# Editing a nanobody against an archaeal DUF211 domain-containing protein

Target sequence: MAKGLIRIVLDILKPHEPTLPYFAKFLSEVNGVEGVNITLMEIDKETENIKVTMQGNDLNFEEISNAIEQYGGSIHSVDEVVAGKTMVEEVTTPQD

Starting nanobody, numbered sequentially along the chain: EVQLQASGGGLVQPGGSLRLSCAASGIDLEDYVASWYRQAPGKQREVVATILRNNRTIYQDSVEGRFTISRDMAKNTVYLQMNSLKPEDTAVYFCNAGKPRKGREQYWGQGTQVTVSS

Here is the predicted structure of the unmutated complex.
């Protein structure tokens, strides 16, 4: 199977519309995306800050970024990226 | 020049049906994600239905089961079939076509008024 990006975690600022359930369903339909988790981090009068985790196969960052922008979202940071055929989790270095 | 022409709105009784049309020129809708939005008086514009390039559909919970988004590539037109209409569906309806790629490309149609009243 193809390799590539298999997980990406994004910090996103978006307007309140659409709602998070609708937005999650929309993102889940992007090519290569097999699952989406959205967590609300902060909410204010006009916007909300959300953490979006996407997992799948051969994820296309530009395609994901464009989908987010279609609903007025902006990516504040890319907080985690995993690539390859194996999901590698962050490990704590026990030098201490 | 890209244009999206929305039509098919009108006055209908509760329980009735309407079919909205959004004809595109200057683009091939096959390459776009199409959506219908609505805006009721005093409310923010909201997305109610989306059809993806692979023909999968997404609906706002309040319209799922009553509204159907579809498209006809021969006519380069996207539709919203609205059944079992309720007074709460009263709004100006707008169509949108977007292409997810760098440089973000998005077009809006003019609104068409839907009024559900006895």
């Amino acid at each position: 199977m193809a390799k590539g990006l298999i997980r990406i975690v994004l910090d996103i600022l978006k307007p309140h519309e659409p709602t998070l359930p609708y937005f999650a369903k929309f993102l889940s339909e992007v090519n290569g995306v097999e699952g989406v988790n959205i967590t609300l981090m902060e909410i204010d009068k006009e916007t909300e800050n959300i953490k979006v985790t996407m997992q799948g196969n051969d994820l296309n960052f530009e395609e994901i970024s464009n989908a987010i922008e279609q609903y007025g979202g902006s990516i504040h940071s890319v907080d985690e990226v995993v690539a390859g055929k194996t999901m590698v989790e962050e490990v704590t270095t026990p030098q201490d | 020049e890209v244009q999206l022409q929305a039509s098919g709105g009108g006055l209908v009784q509760p329980g009735g049906s309407l079919r909205l049309s959004c004809a595109a020129s200057g683009i091939d809708l096959e390459d776009y994600v199409a959506s219908w939005y609505r805006q009721a008086p005093g409310k923010q514009r909201e997305v109610v239905a989306t059809i993806l390039r692979n023909n999968r559909t997404i609906y706002q919970d309040s319209v799922e089961g009553r509204f159907t988004i579809s498209r006809d590539m021969a006519k380069n037109t996207v539709y919203l079939q609205m059944n079992s209409l309720k007074p709460e569906d009263t709004a100006v309806y707008f169509c949108n076509a977007g292409k997810p790629r760098k440089g973000r490309e998005q077009y809006w149609g003019q609104g068409t008024q839907v009024t559900v009243s006895s």

All structures and binding outcomes described here are computed predictions, not measurements.

## The CDR3 loop and the CDR2 face

The starting nanobody serves as the reference. The variant K102P+R104K, in CDR3, leaves predicted binding essentially unchanged and is not kept. Lys102 only grazes target Asn66, and proline there has no steady contact. Arg104 rests against target Glu69 and Gln70, whereas lysine just brushes Glu69. The retained positive charge may help make that loss tolerable.

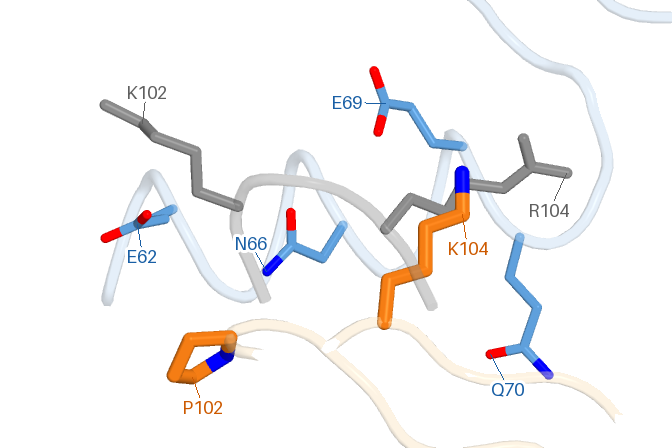
K102P+R104K, with old side chains in gray, new ones in orange, and target Glu62, Asn66, Glu69 and Gln70 in blue. Each close-up shows one of several predicted models, with close polar atoms joined by dashes; the text follows the consensus of the predictions, so the two can differ.

I58S, in CDR2, is predicted to weaken binding. Ile58 lies against target Tyr22, Lys25 and Phe26 on one face of a helix, and with serine the nanobody cannot be placed reliably. A small polar side chain is probably a poor cover for these aromatic rings.

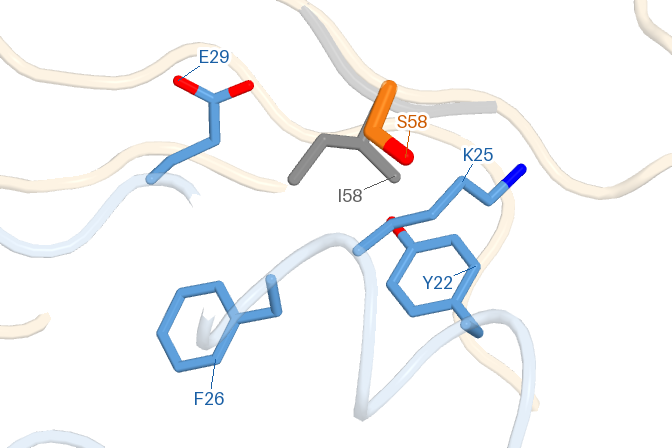
I58S laid onto the reference pose, with target Tyr22, Lys25, Phe26 and Glu29.

With V33I+I58F+R104N, predicted affinity decreases. In the reference, CDR1's Val33 skims target Gln70, Ile58 covers the aromatic patch and Arg104 meets target Glu69 and Gln70. The variant's binding geometry is uncertain. Phenylalanine may be too bulky at 58, but any of the edits could be responsible.

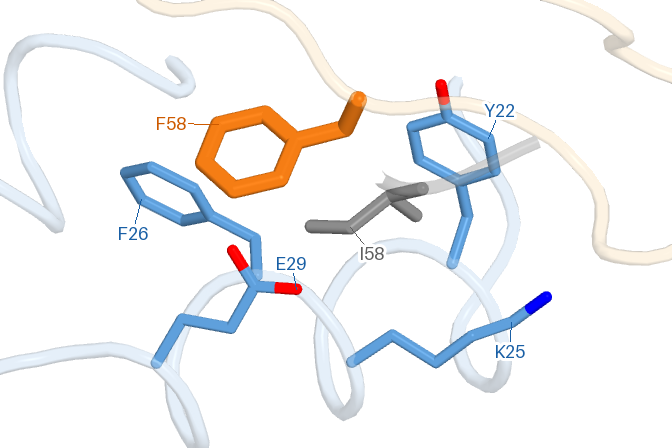
I58F beside target Tyr22, Lys25, Phe26 and Glu29.

L52I+R56T, both in CDR2, is expected to reduce affinity. Leu52 contacts target Phe26 and Glu29, and Arg56 forms a salt bridge with that glutamate. Threonine cannot supply the charge, and isoleucine branches closer to the backbone than leucine. Either could matter, though no dependable complex emerges to show how.

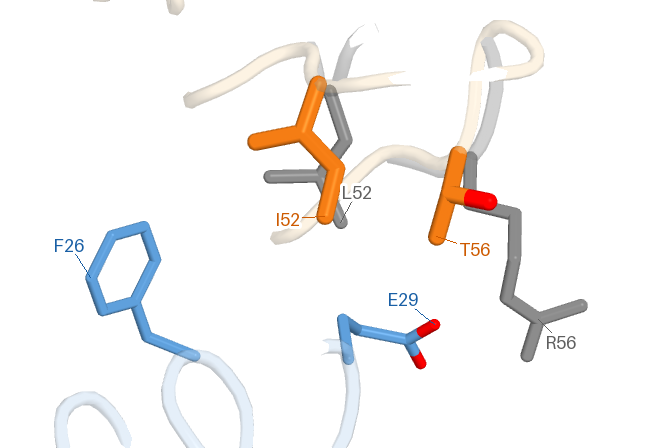
L52I+R56T with target Phe26 and Glu29.

Predicted binding is reduced for the CDR2 pair T50Q+I58V. Thr50 hydrogen-bonds to target Tyr22 and Tyr71, and a longer glutamine may not fit the same space. Valine, meanwhile, trims the hydrophobic surface that Ile58 offers the helix. The new contacts cannot be assigned with confidence.

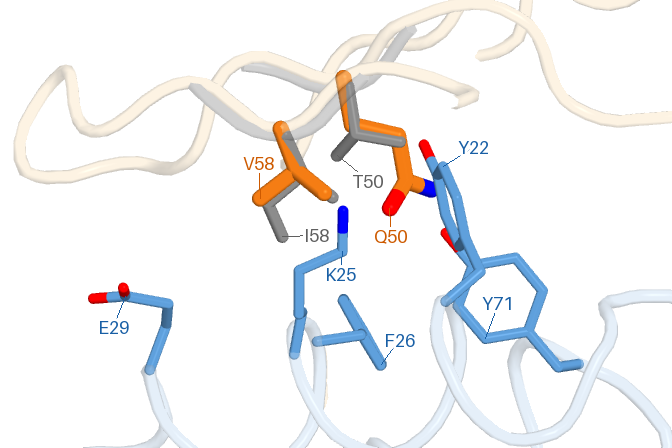
T50Q+I58V overlaid on the reference pose, with target Tyr22, Lys25, Phe26, Glu29 and Tyr71.

T50R alone is predicted to impair binding. The hydrogen-bonded arrangement around Thr50 gives way to a poorly defined complex, suggesting that a long, charged side chain is hard to accommodate beside the target's tyrosines. The starting design remains the reference.

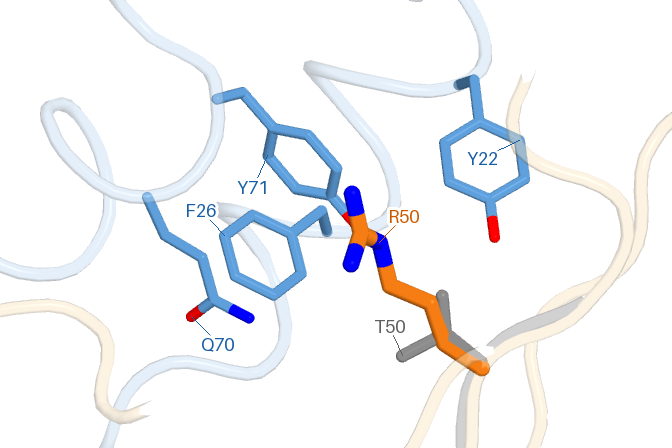
T50R placed on the reference pose, with target Tyr22, Phe26, Gln70 and Tyr71.

With L52F, predicted affinity increases greatly. Phenylalanine has the same partners as leucine, target Phe26 and Glu29, but its broad ring plausibly fits better against the aromatic Phe26. Elsewhere, binder Thr50 now touches target Phe26, and binder Gln60 reaches target Tyr22. This variant becomes the reference.

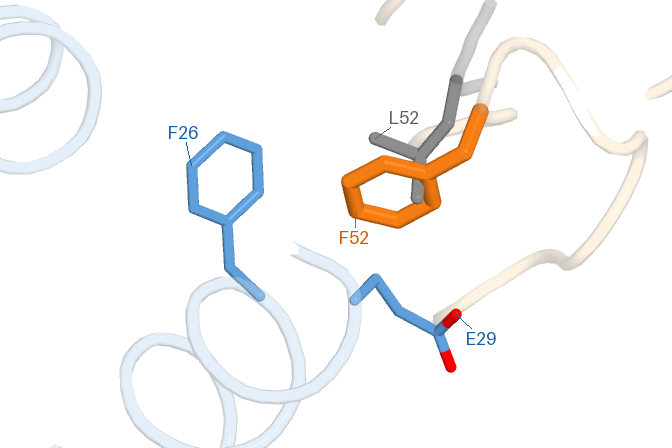
L52F next to target Phe26 and Glu29.

## CDR3 along the target's Glu62 to Tyr71 helix

P100L+K102P is predicted to strengthen binding. Leu100 keeps the backbone hydrogen bond that proline makes to target Asn66 and adds packing against Phe26, Glu63, Asn66 and Ala67, bridging both helical stretches. Position 102 merely trades a faint contact with target Asn66 for one with Glu62.

Binder Val47 also gains contact with target Pro18, and binder Gly103 a backbone hydrogen bond to target Glu62, while the salt bridge from binder Asp61 to target Lys25 disappears. Leucine's packing is the likeliest cause of the gain, though the edit is not tested alone. Both edits are carried forward.

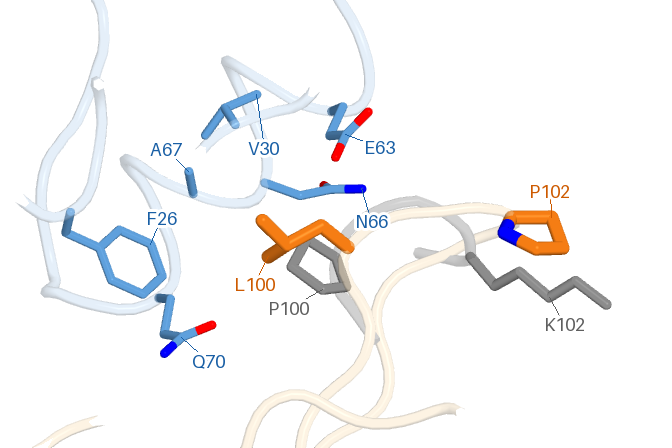
P100L+K102P with target Phe26, Val30, Glu63, Asn66, Ala67 and Gln70.

G98V+R101G is expected to enhance affinity. Gly98 has no stable partner, whereas valine reaches target Gln70. Arg101 gives up contact with target Asn60 and a salt bridge to Glu63, and glycine instead makes a backbone hydrogen bond to Asn66. Binder Tyr37 and Asn96 gain hydrogen bonds to target Gln70, with Tyr37 also meeting target Tyr71. Closer seating of the loop may outweigh the lost salt bridge. The pair joins the reference.

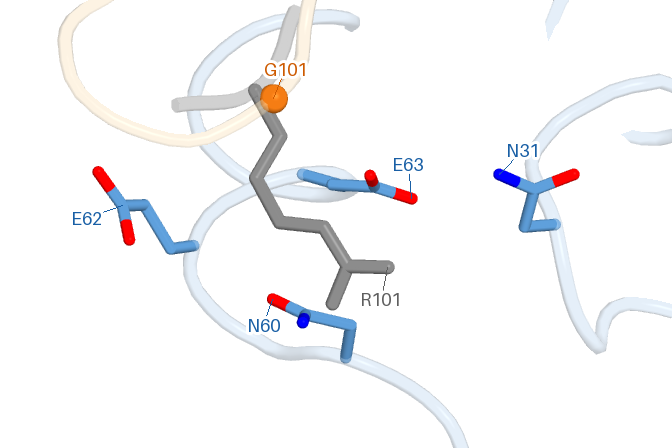
R101G with target Asn31, Asn60, Glu62 and Glu63.

## Around target Phe26 and Glu29

For F52R+I58L, predicted affinity decreases sharply. Phe52 and Ile58 both lean on target Phe26 in the reference, and the variant finds no convincing way to dock. Arginine might seem a match for nearby target Glu29, but it probably serves the aromatic patch poorly. Leucine's different shape at 58 could contribute too. Neither edit is kept.

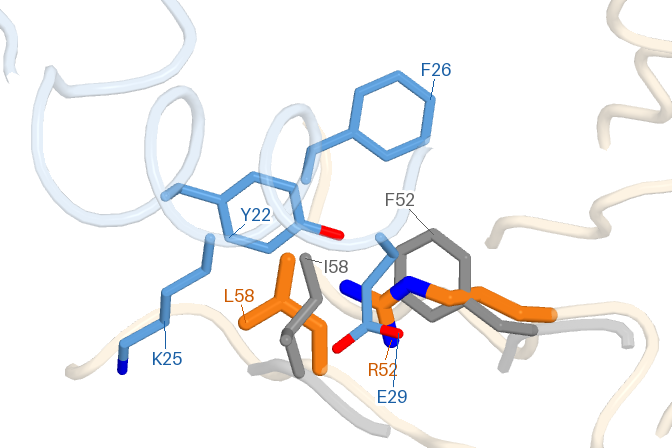
F52R+I58L with target Tyr22, Lys25, Phe26 and Glu29.

Predicted binding is improved with V33T+Y59M+K99N, which places an edit in each CDR. Before and after, position 33 only grazes target Phe26, position 59 only grazes target Tyr22, and position 99 has no steady partner, so their contacts do not explain the result. Elsewhere, binder Pro102 settles against target Glu62 and binder Arg104 against target Glu69, while binder Asn96 loses its hydrogen bond to target Gln70. This is the new reference.

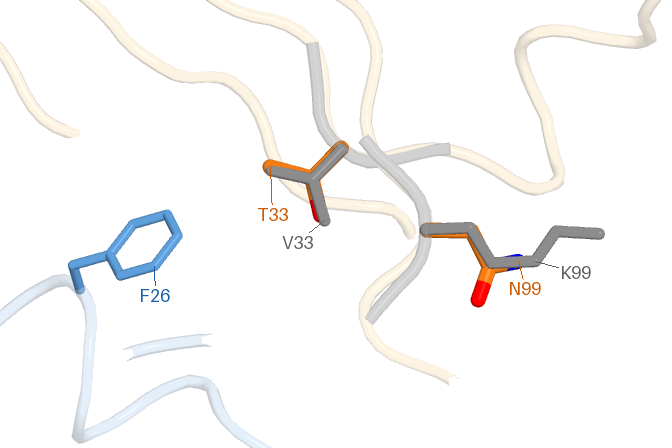
V33T and K99N, shown with target Phe26.

F52V+N54K+R104S is predicted to weaken binding severely. Valine still touches target Glu29 but no longer reaches Phe26. In CDR2, Asn54 hydrogen-bonds to target Glu29, yet lysine makes no lasting contact despite its complementary charge. Ser104 keeps contact with target Asn66 but loses arginine's packing on Glu69 and hydrogen bond to Gln70.

Binder Tyr37, Leu100 and Gln106 also let go of target Tyr71, Phe26 and Gln70, respectively, although Leu100 picks up Glu63. The losses are too widespread to pin on one edit, and the reference stands.

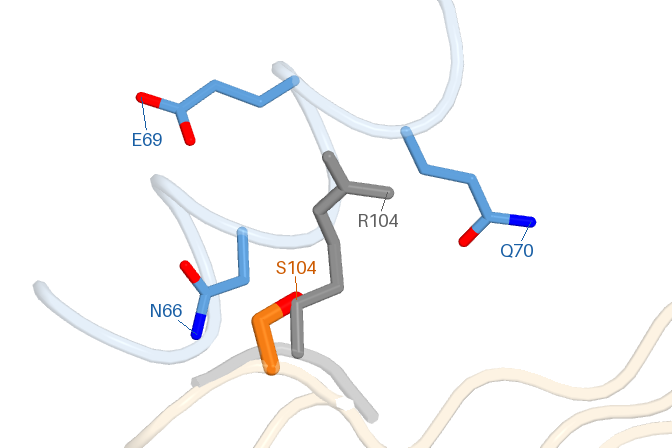
R104S beside target Asn66, Glu69 and Gln70.

T50P+R56K is expected to reduce affinity and is not adopted. Lys56 preserves the packing and salt bridge with target Glu29. Pro50 touches target Tyr22 but loses threonine's hydrogen bonds to it, along with the Phe26 contact. The binder's Glu46 and Val47 also lose their hold on target Glu17, and its Asn54 no longer bonds to target Glu29. Proline, with neither a hydroxyl nor a backbone NH, is the more likely cause.

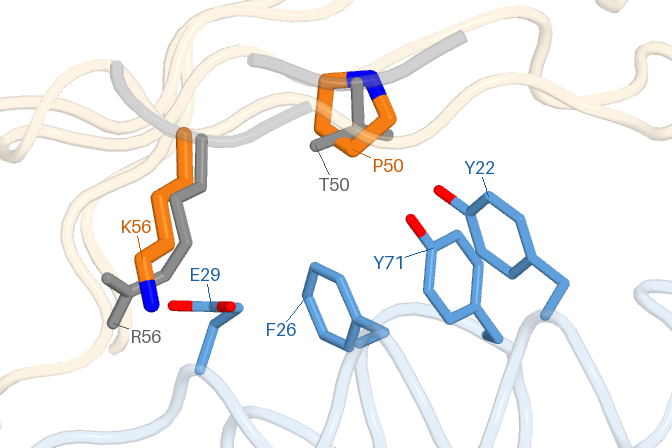
T50P+R56K with target Tyr22, Phe26, Glu29 and Tyr71.

## CDR3 near target Asn66 and Gln70

V98I leaves predicted affinity about the same. Isoleucine keeps valine's contact with target Gln70 and extends to Phe26. There appears to be room for the extra carbon but little benefit from it, so Val98 stays.

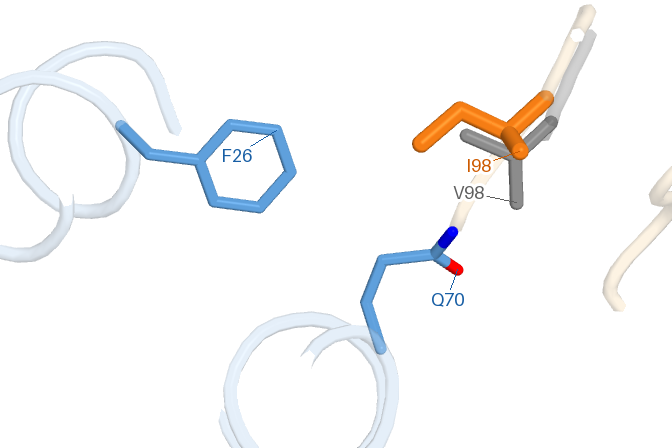
V98I with target Phe26 and Gln70.

With G101Y, predicted binding is effectively unchanged. Tyrosine replaces glycine's backbone hydrogen bond to target Asn66 with a hydrogen bond to Asn60 and packing against Asn60, Glu62 and Glu63. Binder Gly103 gains a backbone bond to target Glu62, but binder Pro102 and Arg104 slip off Glu62 and Glu69, respectively. These changes may simply cancel, and the reference keeps glycine.

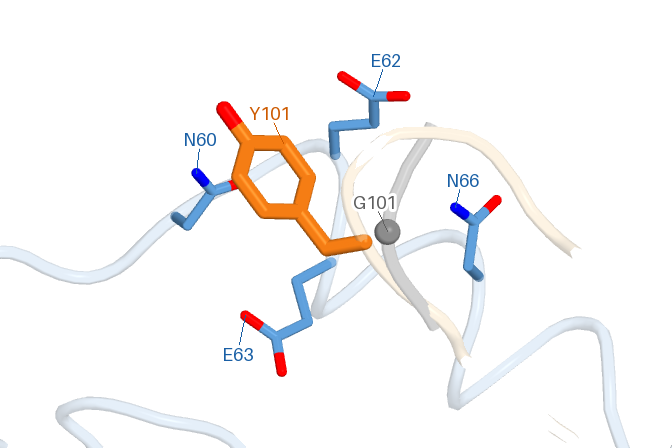
G101Y beside target Asn60, Glu62, Glu63 and Asn66.

R104Q is predicted to impair binding. Arginine lies along target Asn66 and Glu69 and hydrogen-bonds to Gln70, while glutamine retains only Asn66. Binder Pro102 also loses contact with target Glu62. This single edit suggests that reach, positive charge or both matter on this acidic helix, consistent with the earlier tolerance of lysine. Arg104 is retained.

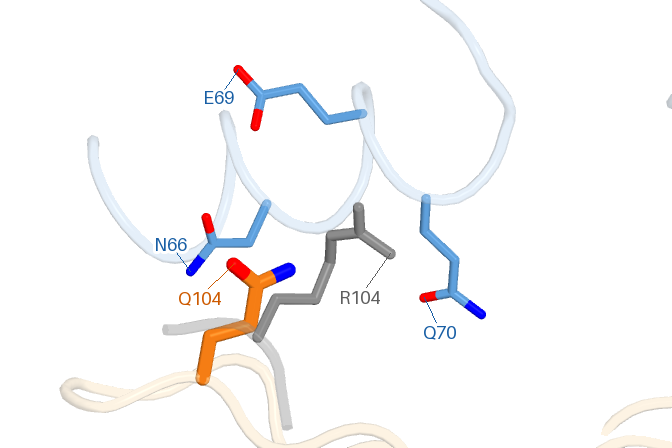
R104Q with target Asn66, Glu69 and Gln70.

P102N makes no appreciable difference to predicted affinity. Proline rests on target Glu62 and asparagine has no consistent partner, so that contact probably contributes little. The reference stays as it is.

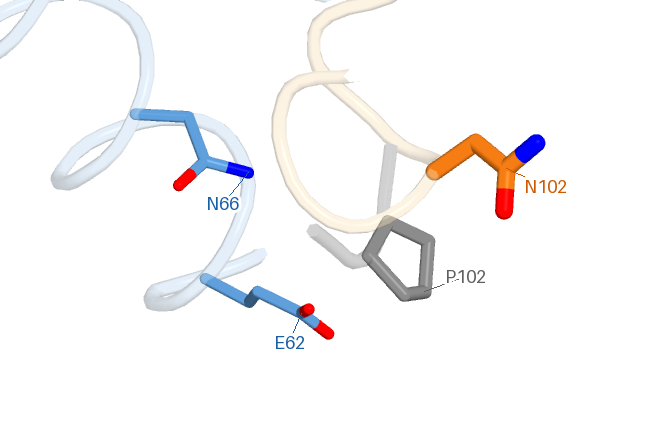
P102N near target Glu62 and Asn66.

For T50G+G101N+Q106A, predicted binding is greatly reduced. In the reference, Thr50 hydrogen-bonds to target Tyr22 and touches Phe26, Gly101 makes a backbone bond to target Asn66, and Gln106 bonds to target Gln70. The variant has no trustworthy modelled placement. Removing the hydrogen-bonding side chains at 50 and 106 is a plausible cause, but the edits cannot be separated, and none is kept.

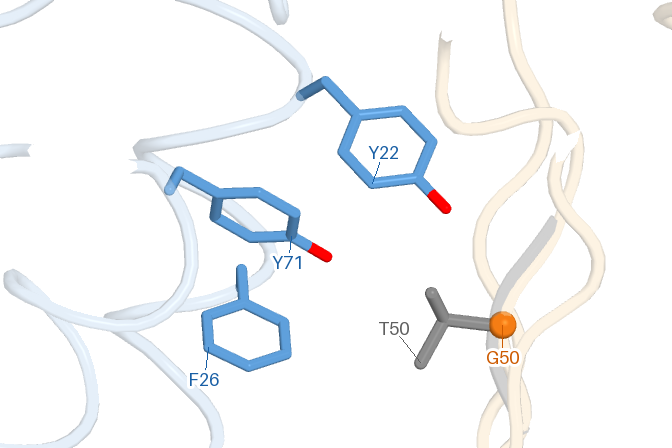
T50G superimposed on the reference pose, with target Tyr22, Phe26 and Tyr71.

## The whole interface

The best design carries V33T+L52F+Y59M+G98V+K99N+P100L+R101G+K102P. Its predicted binding is far better than that of the starting nanobody, and its interface is modelled with confidence.

Final sequence: EVQLQASGGGLVQPGGSLRLSCAASGIDLEDYTASWYRQAPGKQREVVATIFRNNRTIMQDSVEGRFTISRDMAKNTVYLQMNSLKPEDTAVYFCNAVNLGPGREQYWGQGTQVTVSS

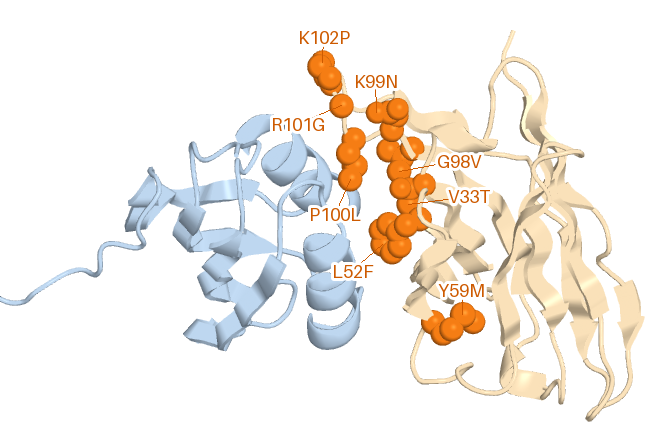
The final complex, with the target in pale blue, the binder in pale orange and side chains that differ from the start as orange spheres.

The predictions favor a binder that surrounds target Phe26 with well-fitted hydrophobic side chains. Phenylalanine at binder position 52 has the clearest support, and Ile58 and Leu100 complete the patch. Beside them, position 50 appears to suit a small hydrogen-bonding threonine facing target Tyr22. Every variant that replaces Thr50 or Ile58 lowers predicted affinity, although only T50R and I58S isolate those positions.

Around this core, the favored design meets target Glu29 with Asn54 and a positive side chain at 56. On the other helix, it places a branched hydrophobic residue at 98, backbone hydrogen bonds from 100 and 101 to target Asn66, and Arg104 and Gln106 within bonding reach of target Gln70. The framework takes part too, with Tyr37 on target Tyr71 and Val47 against target Glu17, Pro18, Tyr22 and Tyr71.

Binder positions 101 and 102 tolerate some variation, and extra contacts alone do not guarantee a predicted gain. The predictions argue against giving up the aromatic ring at 52, making 58 small and polar, putting a long side chain or proline at 50, or using a shorter, neutral residue at 104.